Substitutions in a minibinder against CRP

The target is the cAMP-activated global transcriptional regulator CRP from Spirochaetota.

Target sequence: MSLCEIAEYDPEEPIVREGELDQHFFGIMEGTVAVSVRQDNGRDVFMCSLGAGDVFGEAGFFLNIKRTATVTSQGKTVTIRMKRTEITAILCDHPIAGNKILLVTIYGLLRKLKATNHELAYERRADMDQDDVDSMVNGLLGTD

Starting binder sequence: MEDWIDRLKAASQRRRPGRRGQRLYDLFVNAPPNSPAIRAAFALWRYLLYRLLLRGRPGDRELRRQARENGRIFADFLAEEARRRR

Modelled complex:
Amino acid sequence: MSLCEIAEYDPEEPIVREGELDQHFFGIMEGTVAVSVRQDNGRDVFMCSLGAGDVFGEAGFFLNIKRTATVTSQGKTVTIRMKRTEITAILCDHPIAGNKILLVTIYGLLRKLKATNHELAYERRADMDQDDVDSMVNGLLGTD
Amino acid sequence: MEDWIDRLKAASQRRRPGRRGQRLYDLFVNAPPNSPAIRAAFALWRYLLYRLLLRGRPGDRELRRQARENGRIFADFLAEEARRRR
Repeated sequence: MSLCEIAEYDPEEPIVREGELDQHFFGIMEGTVAVSVRQDNGRDVFMCSLGAGDVFGEAGFFLNIKRTATVTSQGKTVTIRMKRTEITAILCDHPIAGNKILLVTIYGLLRKLKATNHELAYERRADMDQDDVDSMVNGLLGTD
Repeated sequence: MEDWIDRLKAASQRRRPGRRGQRLYDLFVNAPPNSPAIRAAFALWRYLLYRLLLRGRPGDRELRRQARENGRIFADFLAEEARRRR
């Protein structure tokens, strides 16, 4: 069953670069990665760390958009890497496994959103009810 | 195949959600295809993604509208679930 591959990364090795069009999906089996974003002033801003059990790269698959952030290995990291066709096969042929992947991606996005807040105060521009939804999501996912 | 998915899930669970979060995880993981729960899970996923994109593009009105729409879809599902449980 070769629906995925194992990939290993050395410290400081880039895995995904912002702005590239790429449809690979990654699950972290061991190690940690740093997520960063290039700001308008040309500086990189650290967003969060992801560890074992987290996923990244899902946005390119579901929204067909360029990478929204750069992901760099912080130490020795082992990932599972899957192409779009492999993810599609899981969603079609193994729906319970697909539901597990979806839930893991939700937790990953929540972790990214809970990273440093102050330099990213811009998210408050989306007024109205967002605090209510955030409260429901935090309660739902057990991030008390 | 299912071996690595289970290992990824186990690694994710080492950062355990609370009891309430575990109950909701179980609701979504076993939900049938095209069910209201699965549609709500996708809405939640899109909401979180649009929220993340807005951090880099805070003045984007389309992203903001999409985030609000998907957030309301998810909130409506939660309200309906609450009514079913009384």

All structures and binding outcomes here are computed predictions, untested by experiment.

1. L48W changes a leucine in the binder's third helix that rests against target L109 and L113. Predicted affinity falls sharply relative to the starting design. The variant cannot be placed reliably on the target, so there are no new contacts to read. An indole is probably too bulky to fit against this target helix.

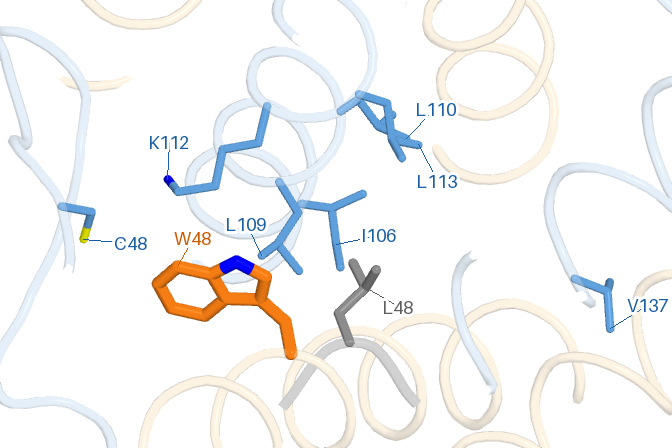
L48W near target L109, L110 and L113, with the old side chain in gray, the new in orange and target residues in blue. Each close-up shows one of several predicted models, with close polar atoms joined by dashes; a bond that most other predictions lack is treated as absent in the text.

2. R64L replaces a helix 4 arginine that only grazes target A126. The computed binding call is essentially no change, and the starting design remains the current lead. The leucine finds no lasting partner, which suggests that this position is peripheral.

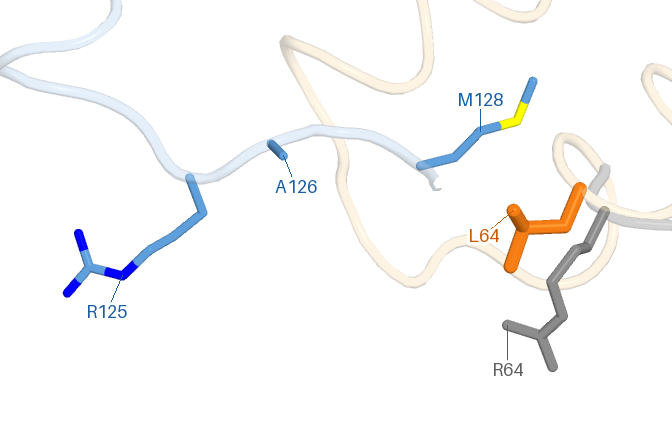
R64L beside target R125, A126 and M128.

3. F74D puts a carboxylate in helix 4, where the phenyl ring lies against target V137 and L140. The prediction is that it reduces binding. The aspartate keeps neither contact and the binder shifts on the target, plausibly because a short, charged side chain cannot cover that hydrophobic patch.

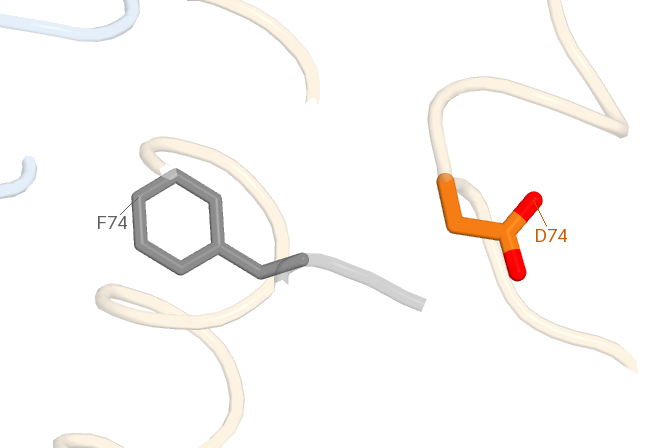
F74D, with the old binder overlaid on the new pose.

4. R16M alters the loop after helix 1, where the arginine has no consistent target contact. Predicted affinity improves, and this variant becomes the current lead. The methionine settles against target Y107 and L110, while binder S12 gains hydrogen bonds to target G53 and R111. A flexible, nonpolar side chain seems well suited to the surface formed by that tyrosine and leucine.

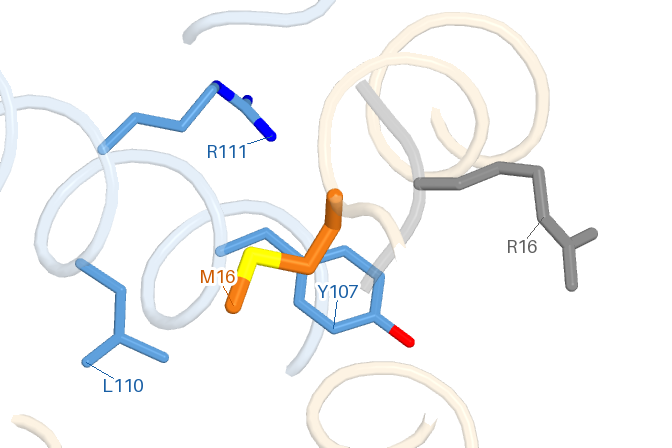
R16M with target Y107, L110 and R111.

5. R57F replaces a loop arginine that forms a salt bridge with target E18. The modelled binding call is a loss against the current lead. The phenylalanine touches target V37 instead, and that nonpolar contact apparently does not repay the lost charge pair.

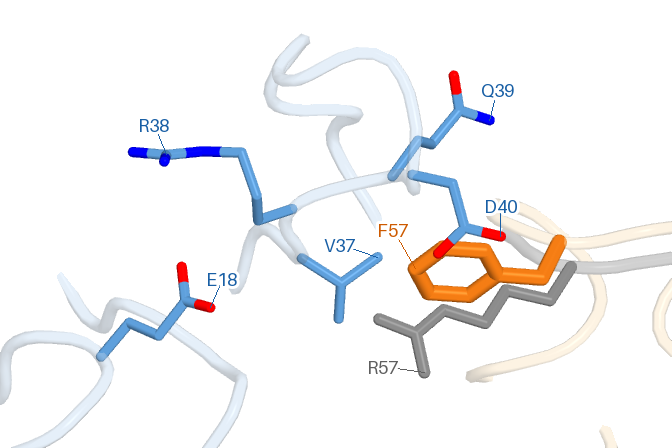
R57F near target E18, V37 and R38.

6. L48I swaps in an isomer of the leucine, which in the current lead contacts target L109, L110 and L113. This is predicted to weaken binding. Isoleucine keeps target L109 and L110 but loses L113. Taken with the tryptophan result, this suggests that the site reads shape as well as hydrophobicity, down to where the side chain branches.

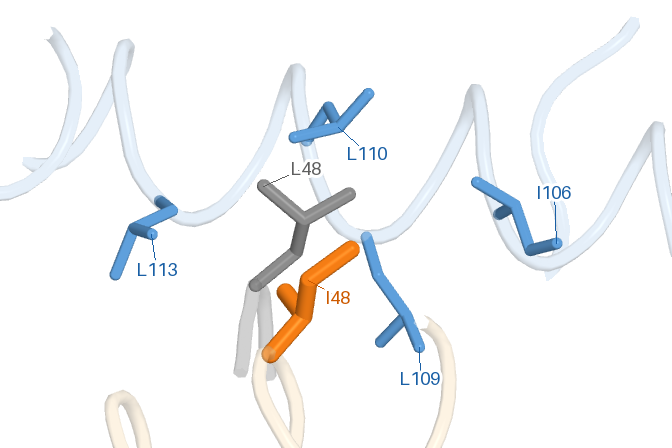
L48I among target I106, L109, L110 and L113.

7. K9L changes a helix 1 lysine lying along target K100 and V104. Predicted affinity rises greatly, and K9L joins R16M in the current lead. Leucine retains both contacts and adds target Y107. The lysine was probably contributing through its hydrocarbon stem, and leucine supplies that packing without placing a positive charge near target K100.

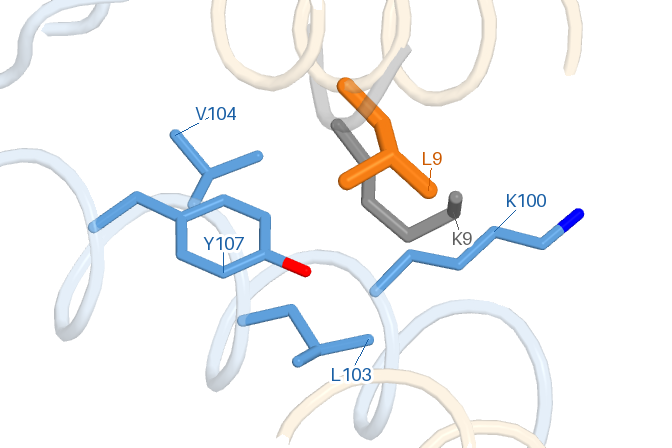
K9L alongside target K100, L103, V104 and Y107.

8. V29W enlarges a loop valine that touches target L103 and hydrogen bonds through its backbone to target N99. The computed call is no appreciable change, so valine stays. Tryptophan keeps the backbone bond but gives up target L103, hinting that the main chain matters more than the side chain here.

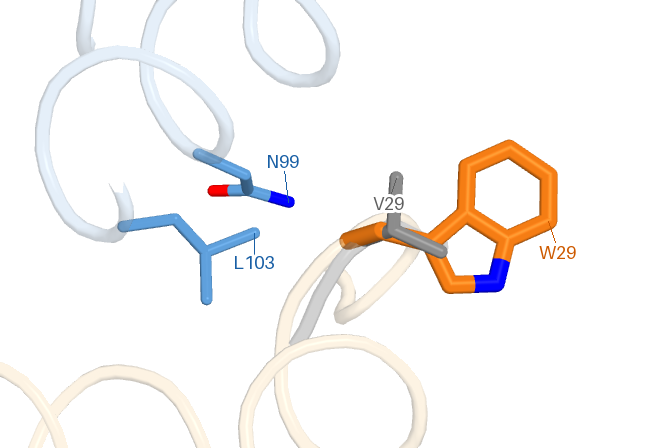
V29W next to target N99 and L103.

9. A67H introduces an imidazole in helix 4, where alanine just brushes target Q130. It does little to predicted binding and is not kept. Histidine makes only glancing contact with target M136, so neither residue seems engaged enough to matter.

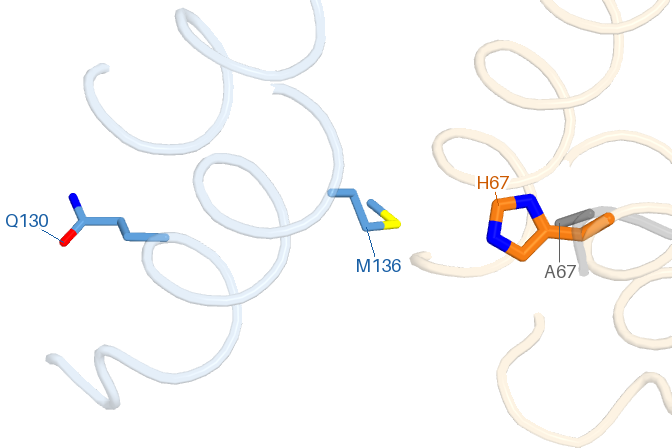
A67H with target Q130 and M136.

10. L44V shortens a helix 3 side chain that leans on target I106. Predicted affinity is about the same, and the current lead keeps its leucine. Valine still reaches target I106, which probably explains why this site accepts a β-branched residue more readily than binder position 48 does.

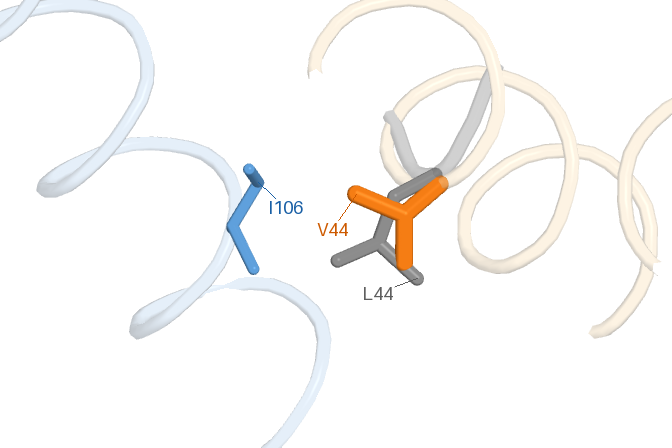
L44V beside target I106.

11. S12D replaces a helix 1 serine that nestles against target G53 and V104, with hydrogen bonds to the target's G53 backbone and to R111. The modelled call is a large loss. Aspartate forms a salt bridge with target R111 and touches Y107, but loses the G53 bond and sits near target D54. Repulsion between the carboxylates and disruption of a snug polar site likely outweigh the new ion pair.

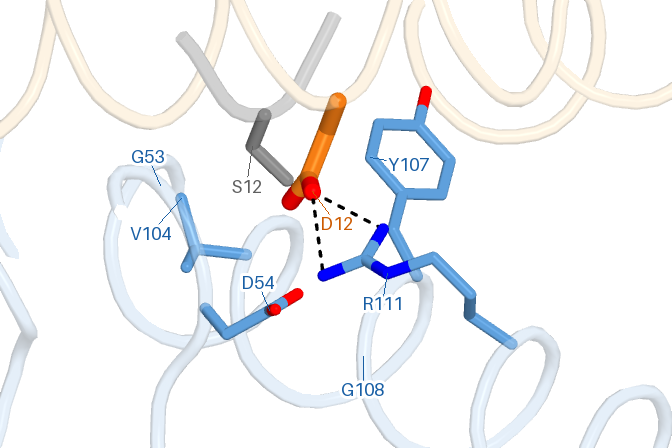
S12D amid target G53, D54, V104, Y107 and R111.

12. R15F changes a helix 1 arginine that pairs with target D54 and hydrogen bonds to the target's A52 backbone, although it also lies against the like-charged target R111. The prediction is reduced binding. The ring contacts target G53, D54, Y107, G108 and R111, but both polar links disappear, as do the hydrogen bonds of binder S12. Broader packing appears to be a poor trade for this network.

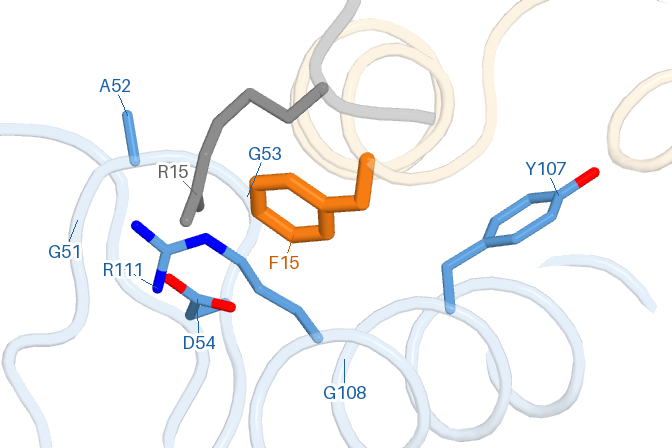
R15F near target A52, G53, D54, Y107 and R111.

13. R15K exchanges that same arginine, the partner of target A52 and D54, for another cation. Expected affinity is roughly unchanged, and arginine stays. Lysine reproduces both the hydrogen bond and the salt bridge. Set beside the phenylalanine result, this argues that the position needs a positively charged donor, and that either basic residue will serve.

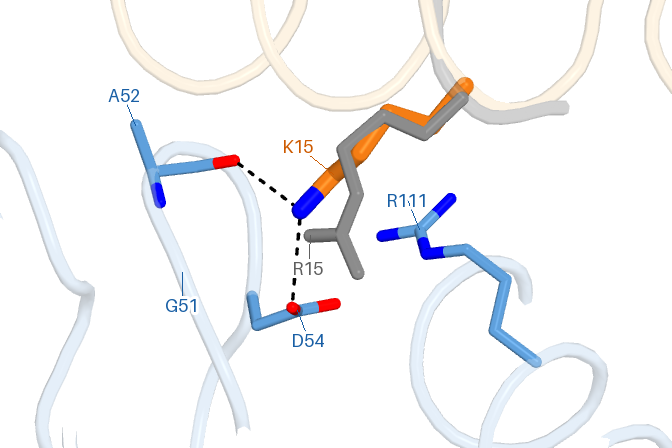
R15K with target G51, A52, D54 and R111.

14. R7I replaces a helix 1 arginine that rests on target M29. The computed binding call is a loss. Isoleucine also touches target M29, so the local contacts do not explain the result. Elsewhere, binder Y25 and F28 lose their contacts with target L103 and I106 respectively, though other contacts form.

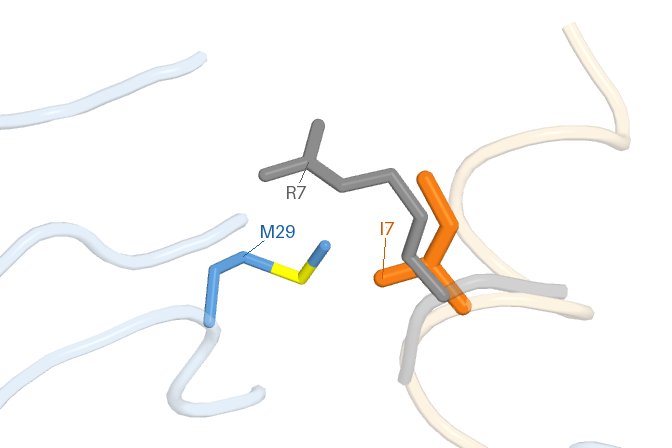
R7I beside target M29.

15. W45I trims a helix 3 tryptophan that contacts target F25, E58, F61, F62, L102 and T105. This is predicted to enhance binding, and it enters the current lead. Isoleucine keeps target F62, L102 and T105, trading the others for I106 and L109, while binder R46 gains a hydrogen bond to the target's F62 backbone. The smaller hydrophobic residue may let helix 3 seat more comfortably.

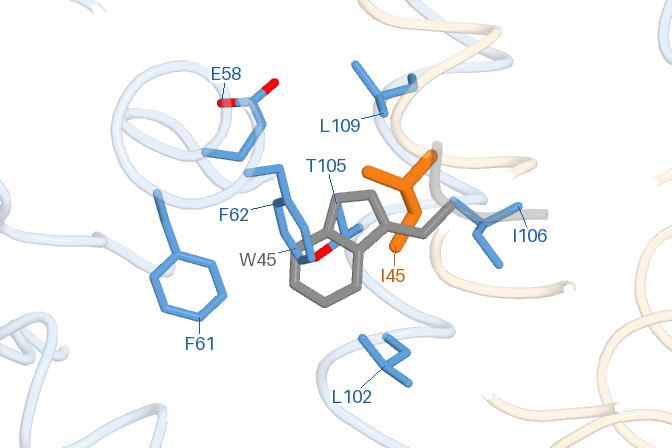
W45I among target F62, L102, T105, I106 and L109.

16. F74D is now tested in the current lead, where the phenylalanine no longer has a persistent target contact. Predicted affinity is reduced. Aspartate has no steady partner either, so direct contacts offer no explanation. Binder M16 does lose target L110, and the effect could be indirect, since aspartate is a poor helix former and may unsettle the binder's own packing.

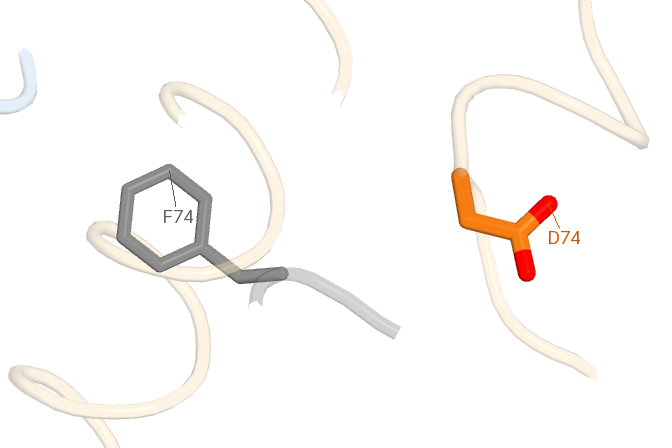
F74D, with the preceding binder superimposed on the variant's pose.

17. Y47I changes a helix 3 tyrosine that only skims target V133 and M136. The modelled call is no real change, so tyrosine stays. Isoleucine makes no sustained contact, suggesting that those light touches contribute little.

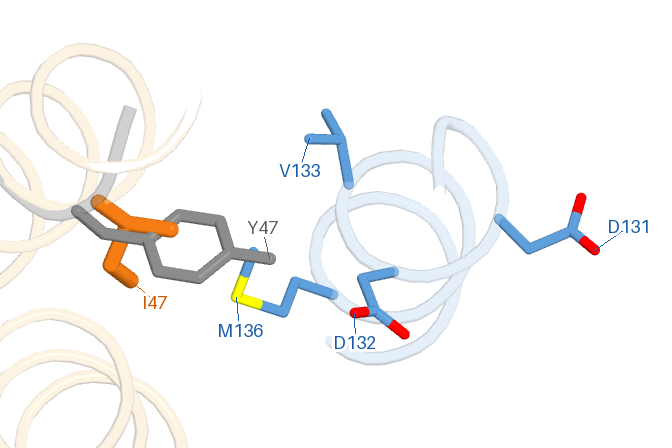
Y47I near target D131, D132, V133 and M136.

The best design carries K9L, R16M and W45I. It is predicted to bind far better than the starting design, with a confidently modelled interface.

Final binder sequence: MEDWIDRLLAASQRRMPGRRGQRLYDLFVNAPPNSPAIRAAFALIRYLLYRLLLRGRPGDRELRRQARENGRIFADFLAEEARRRR

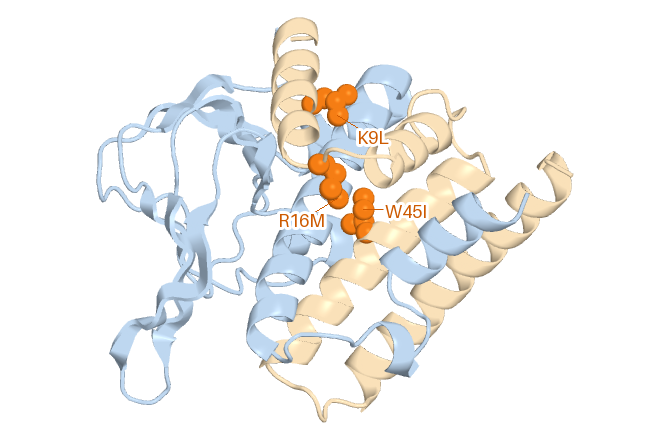
The final complex, with the target in pale blue, the binder in pale orange and the K9L, R16M and W45I side chains as orange spheres.

The predictions favor a binder that lays well-fitted nonpolar side chains along the target helix spanning K100 to L113. On the binder, that means leucine at 9 against target V104 and Y107, methionine at 16 against Y107 and L110, isoleucine at 45 between F62 and that helix, and leucine at 48 reaching L113. They also favor a polar network around target A52, G53, D54 and R111, served by serine at binder position 12 and arginine or lysine at 15. Binder R57, which can pair with target E18, is worth keeping, as are binder R7 and F74, for less clear reasons.

Binder positions 29, 44, 47, 64 and 67 tolerate the substitutions tried, without predicted benefit. The models disfavor tryptophan or isoleucine at 48, an acid at 12 or 74, and hydrophobic replacements for the arginines at 7, 15 and 57.